Minibinder variants against a subtilisin inhibitor domain-containing protein

The target is a bacterial subtilisin inhibitor domain-containing protein.

Target sequence: MASLFASGLLAAPLIATGTASAAPPETDLVLAVYQEETGIESSRLTCDPAAGDHRAAQAACGEIEAAAGDFTQLAGTEPQVCTFDYRPVTVVAFGSWRGTPVQYVEEFPNRCVMEQETGTVFSF

Starting binder sequence: GVSAKKFRKAMKKLTKKELKLGTAEKKLEAEARKAEFVEWLSENDPSEKEFDKALEKLKKAIDALN

Predicted complex (target, then binder):
Amino acid sequence: MASLFASGLLAAPLIATGTASAAPPETDLVLAVYQEETGIESSRLTCDPAAGDHRAAQAACGEIEAAAGDFTQLAGTEPQVCTFDYRPVTVVAFGSWRGTPVQYVEEFPNRCVMEQETGTVFSF
Amino acid sequence: GVSAKKFRKAMKKLTKKELKLGTAEKKLEAEARKAEFVEWLSENDPSEKEFDKALEKLKKAIDALN
């Protein structure tokens, strides 16, 4: 499969014959969730437009945009009752958001807490 | 299989190595190799021994980009 970086998302505004805006910078992320019970699950996510094999790509892109691309600032959901089962989940995101590098690794005690903290971003 | 803690530590280590690379082009190469590693893990569910071997090869490949 061809790399998503092969397409001219880095187009410079210098082609425009006036004051036209540059194309939006590329958003291209690899997301992964690891849990011993299920192994690793991974997804590729693009934004603007939302695409990739994330089942809720538009929602995830919106959540990432609300955090200004900073995965440590994902809003998640309101606090809710989660079980306290210790079935640790590791989540990973790397790539770029609108041209800005993303490097994120975090651990949660279970999927309920992961979803509470990160919304739909790691639910694929 | 491999524990979530072991995976987390591996990904943190790879990120540290990637951040030390001196150019955006080298960082992009490292990211492509990390993506292949993650995909391989999801498709193969390797043993801990196979995971360790693949991780060491990836660490060396990223170090060689310096």

All structures and binding outcomes here are computed predictions, with nothing measured by experiment.

The substitution S42V, in helix 2 of the starting binder, is expected to enhance affinity. The serine rests against target I40, and valine keeps that contact while also reaching target E41. A branched, nonpolar side chain probably makes a better partner for isoleucine than a small hydroxyl group does. S42V is carried forward into the template, the best design so far, on which each new variant is built.

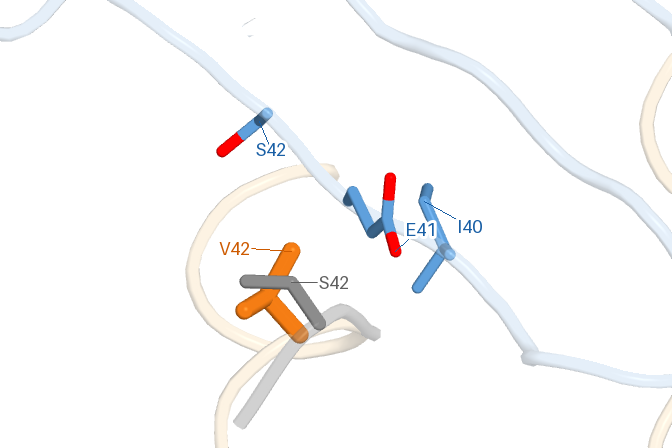
Binder S42V beside target I40, E41 and S42, with the old side chain in gray, the new one in orange and target residues in blue. In every panel, a dashed line is a polar contact in that particular model; a bond that most other predictions lack is treated as absent in the text.

M11G, in helix 1, is expected to reduce affinity sharply. The template's methionine lies against V92 and F94, hydrophobic residues on a target strand, and with glycine the binder cannot be placed reliably on the target. Removing the side chain probably leaves this patch uncovered, and glycine's flexibility may also loosen the helix. The template keeps M11.

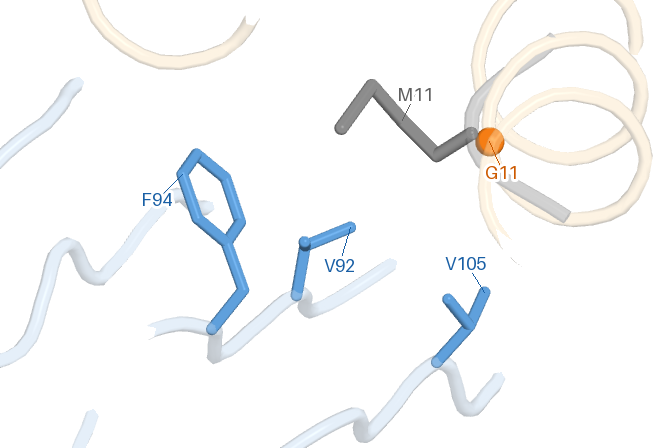
Binder M11G, laid onto the template's pose, with target V92, F94 and V105.

With E18L, further along helix 1, a large drop in affinity is expected. The glutamate forms a hydrogen bond with target Q103, whereas leucine can only lean against it. Binder K27 gains contact with target P101, but binder A4 loses its backbone hydrogen bond to target T90, and binder F7 and M11 part from target T90 and F94, respectively. A bulky, wholly nonpolar group beside the glutamine may shift how helix 1 sits. E18 stays.

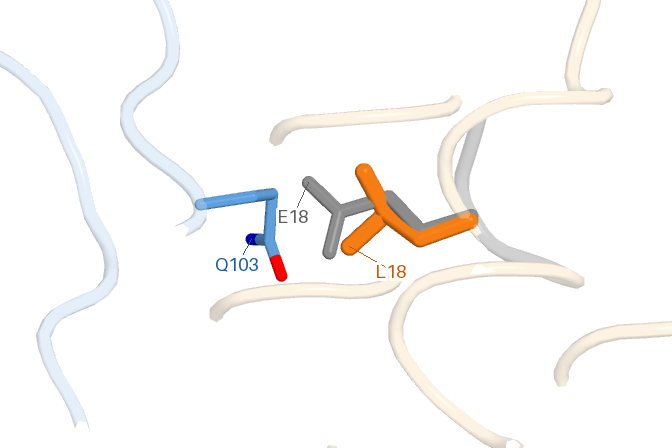
Binder E18L next to target Q103, with the template laid onto the variant's pose.

F7Q is expected to reduce affinity greatly. In the template, this helix 1 phenylalanine sits among target Y34, I40, T90 and V92, spanning a largely nonpolar surface formed by several strands. The variant yields no dependable model of the complex. Glutamine is polar and flexible, so it probably cannot replace the broad hydrophobic face of the ring. The substitution is dropped.

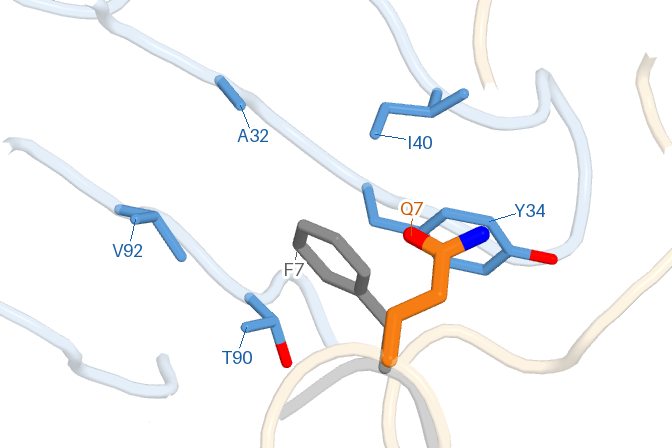
Binder F7Q, superimposed on the template's pose, among target A32, Y34, I40, T90 and V92.

At the neighboring binder position, R8V is expected to reduce affinity by a wide margin. The arginine lies along target T90 and E107 and forms a salt bridge with the latter, while valine touches only T90. The hydrogen bonds from the backbone of binder A4 to target T90 and from binder K34 to target Q103 also disappear. The likeliest cause is that valine has neither the reach nor the positive charge to engage the glutamate. R8 is retained.

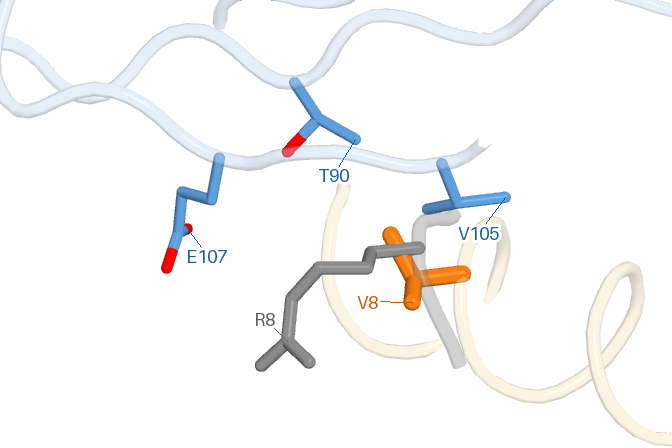
Binder R8V with target T90, V105 and E107.

V2M, in the loop before helix 1, brings a steep fall in expected affinity. The valine makes a backbone hydrogen bond with target Y34, and the methionine variant has no trustworthy bound arrangement. Since methionine offers the same backbone groups, that contact does not explain the result. The template keeps V2.

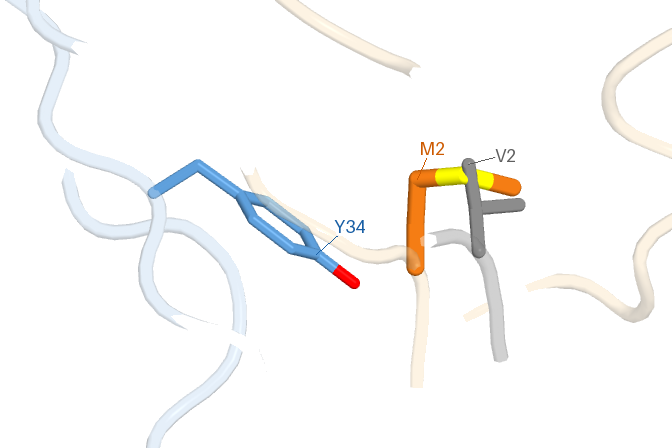
Binder V2M, laid onto the template's pose, beside target Y34.

A4E, near the start of helix 1, is expected to reduce affinity. The alanine touches target Y34 and has a backbone hydrogen bond to target T90. Glutamate contacts target Y34, P88 and T90 and hydrogen bonds to T90, but it also brings a negative charge close to target E107. Binder M11, E18 and A24 pick up contacts with target V105, Q103 and P101, respectively, while binder T15, E31 and K34 all lose hydrogen bonds to Q103. Charge repulsion and the lost bonds may outweigh the added packing, and the variant is set aside.

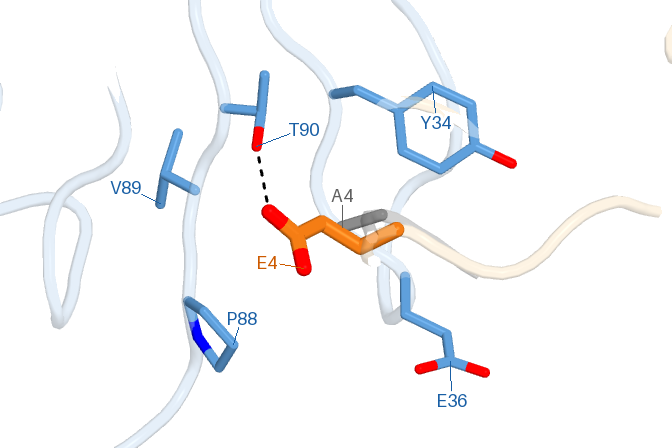
Binder A4E with target Y34, E36, P88, V89 and T90.

In helix 2, A35V is expected to reduce affinity substantially. The alanine sits against target F94, and valine touches target V30 as well. New contacts link binder E18, K27 and L28 to target Q103, P101 and S96, respectively. However, binder T15 and K34 lose their hydrogen bonds to Q103, and binder A4 loses its backbone bond to target T90. The branched side chain may be too bulky where the helix approaches the target, forcing the binder to sit differently. A35 remains.

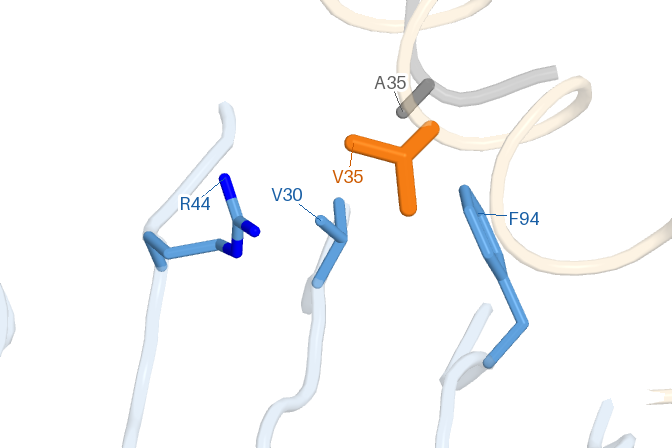
Binder A35V with target V30, R44 and F94.

For F7W, the expectation is a severe loss of affinity. The phenylalanine fits among target Y34, I40, T90 and V92, but with tryptophan no convincing complex emerges. Tryptophan is also aromatic, so its larger ring system may simply not fit. Taken with F7Q, this suggests that the site selects for size and shape as well as nonpolar character. F7 stays in the template.

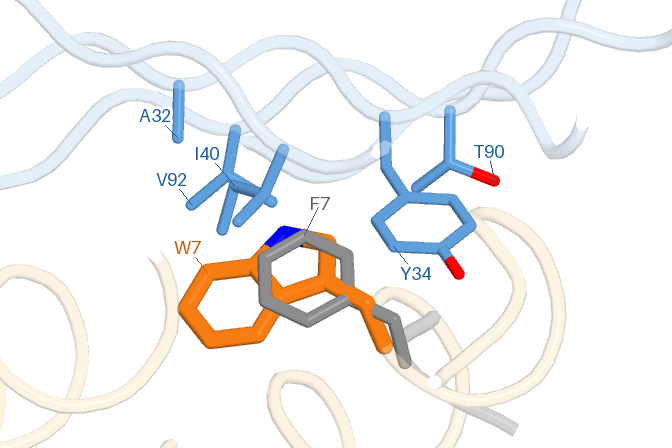
Binder F7W, superimposed on the template's pose, among target A32, Y34, I40, T90 and V92.

A4K is expected to reduce affinity strongly. The alanine lies against target Y34 with a backbone hydrogen bond to target T90, and the lysine variant's placement is too uncertain to assign new contacts. A positive charge might seem a good match for nearby target E107, yet lysine fares poorly, as glutamate does. One reading is that a long, charged side chain of either sign is hard to accommodate beside the tyrosine. The template keeps A4.

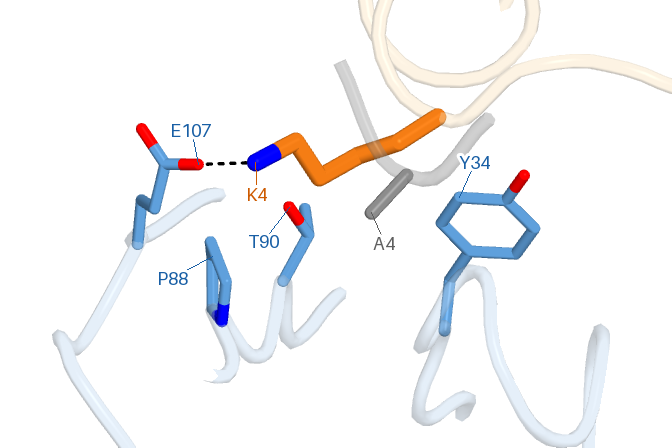
Binder A4K with target Y34, P88, T90 and E107.

E31S, in helix 2, is expected to enhance affinity. The glutamate touches target G95 and hydrogen bonds to target Q103. Serine stays against G95 and instead hydrogen bonds to the backbone of target G95 and V102. Its short side chain probably lets the helix settle close to this loop, where main-chain groups offer well-positioned partners for a hydroxyl. Binder M11, E18 and K27 gain packing against target V105, Q103 and P101, respectively, although the hydrogen bonds from binder A4 to target T90 and from binder E18 to Q103 are lost. E31S joins S42V in the template.

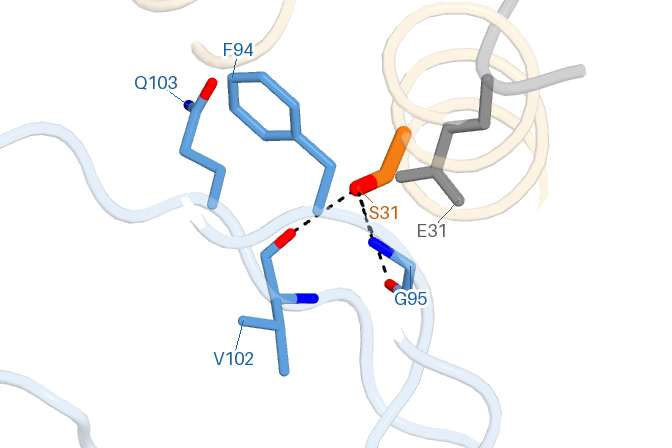
Binder E31S with target F94, G95, V102 and Q103.

A major reduction in affinity is expected from A35G. In the current template the alanine's methyl group touches target V30 and F94, and without it the binder finds no well-defined position. Glycine probably leaves a gap and makes helix 2 less stable. Since valine is also unfavorable, this position appears to need a side chain, but only a very small one. A35 is kept.

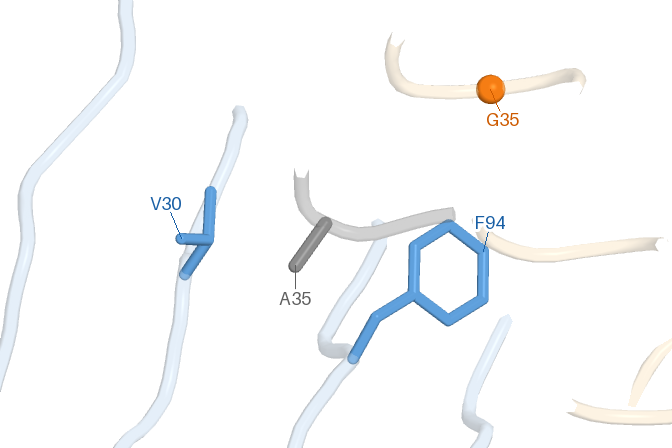
Binder A35G, laid onto the template's pose, with target V30 and F94.

K34I, also in helix 2, is expected to enhance affinity greatly. The lysine lies against target F94 and hydrogen bonds to target Q103, while isoleucine keeps only the F94 contact. Binder E18 regains its hydrogen bond to Q103, and binder V38 loses touch with F94. A compact hydrocarbon side chain plausibly covers the aromatic ring without the cost of partly burying a charge, leaving E18 to partner the glutamine. The template now carries E31S+K34I+S42V.

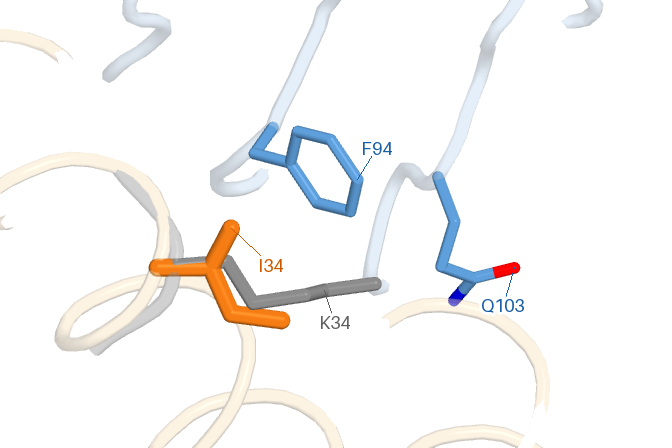
Binder K34I with target F94 and Q103.

Earlier in the same helix, K27L is expected to reduce affinity. Both lysine and leucine rest against target P101, so the visible differences lie elsewhere. Binder E39 gains contact with target R44, but target Q103 loses its hydrogen bond with binder E18 and its contact with binder L19. The cost may come from this loosening around Q103, with leucine finding no new partner to compensate. K27 stays.

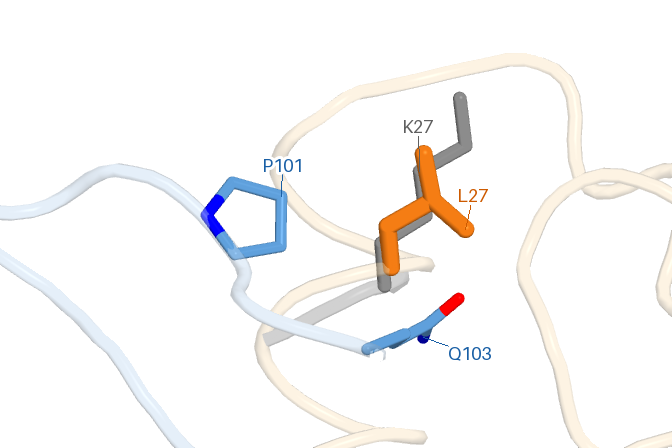
Binder K27L with target P101 and Q103.

E18T is expected to leave affinity about the same. The glutamate both touches target Q103 and hydrogen bonds to it, and threonine keeps the contact without the bond. Binder M11 gains contact with target F94, as does binder E39 with target R44. The hydrogen bond thus appears dispensable in this template. The large penalty for E18L may reflect leucine's bulk and lack of polarity, or the earlier template in which it is tested. With no clear gain, E18 is retained.

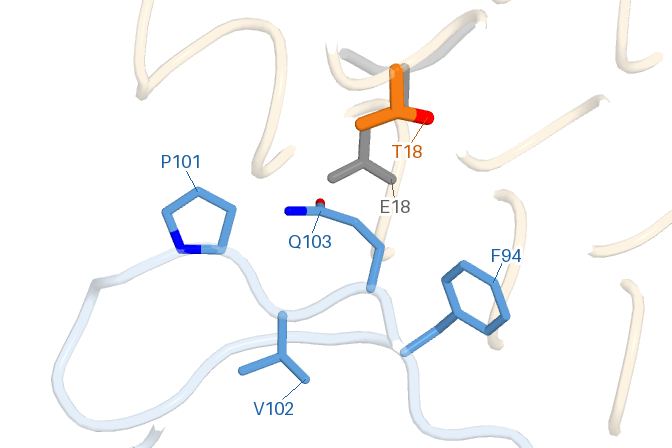
Binder E18T with target F94, P101, V102 and Q103.

With A4L, no appreciable change in affinity is expected. The alanine now touches target Y34 and makes backbone hydrogen bonds with target Y34 and E36. Leucine lacks those bonds but lies against target Y34, E36 and P88, apparently an even trade. Because a larger side chain fits here, charge seems a likelier problem than size for A4E and A4K, although those variants use an earlier template. A4 stays.

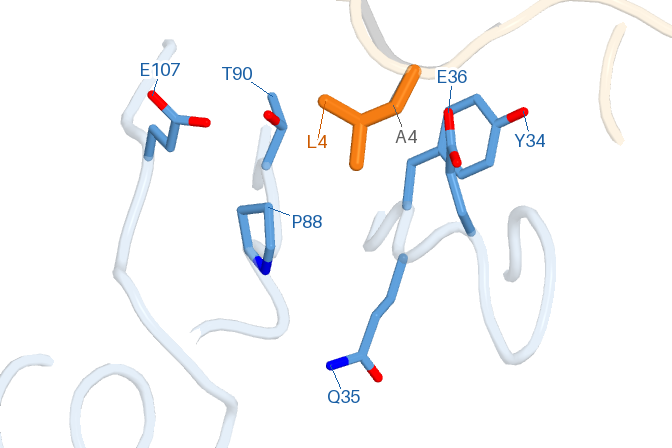
Binder A4L with target Y34, Q35, E36, P88, T90 and E107.

M11T leaves the expected affinity essentially unchanged. The methionine contacts target V92 and V105 in this template, whereas threonine contacts V92 and F94. Binder V38 also reaches target V92, and binder E39 meets target R44. Unlike glycine, threonine has a methyl-bearing side chain that may cover enough of the hydrophobic patch, perhaps with help from V38. The substitution is not carried forward.

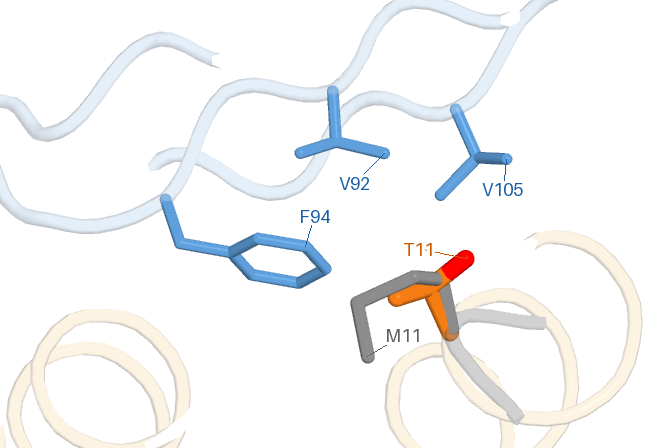
Binder M11T with target V92, F94 and V105.

The best design of the series is E31S+K34I+S42V. It is expected to have much higher affinity than the starting binder, and its interface is modelled with confidence.

Final binder sequence: GVSAKKFRKAMKKLTKKELKLGTAEKKLEASARIAEFVEWLVENDPSEKEFDKALEKLKKAIDALN

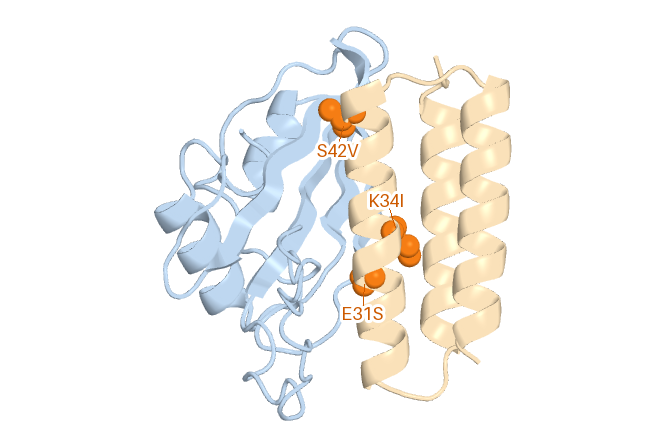
The whole final complex, with the target in pale blue, the binder in pale orange and the side chains of E31S+K34I+S42V as orange spheres.

The predictions favor a binder that covers the target's nonpolar strand surface with closely fitted side chains. On helix 1, that means phenylalanine at position 7 against target Y34, I40, T90 and V92, and methionine or threonine at position 11 over target V92. On helix 2, it means isoleucine at 34 against target F94, alanine at 35 against target V30 and F94, and valine at 42 against target I40.

Around this core, the favored binder residues are arginine at 8 for a salt bridge with target E107, serine at 31 for the backbone of target G95 and V102, and glutamate or threonine at 18 beside target Q103. Binder position 4 accepts uncharged alanine or leucine, lysine is preferred to leucine at 27, and valine is preferred to methionine at 2 for reasons that remain unclear.

The predictions argue against glycine at binder positions 11 and 35, valine at 8 and 35, glutamine or tryptophan at 7, a charge at 4 and leucine at 18. Extra contacts alone are a poor guide, since several variants gain them and still lose predicted affinity. Added hydrophobicity is favored where it faces a nonpolar target side chain on the strands and fits the space available.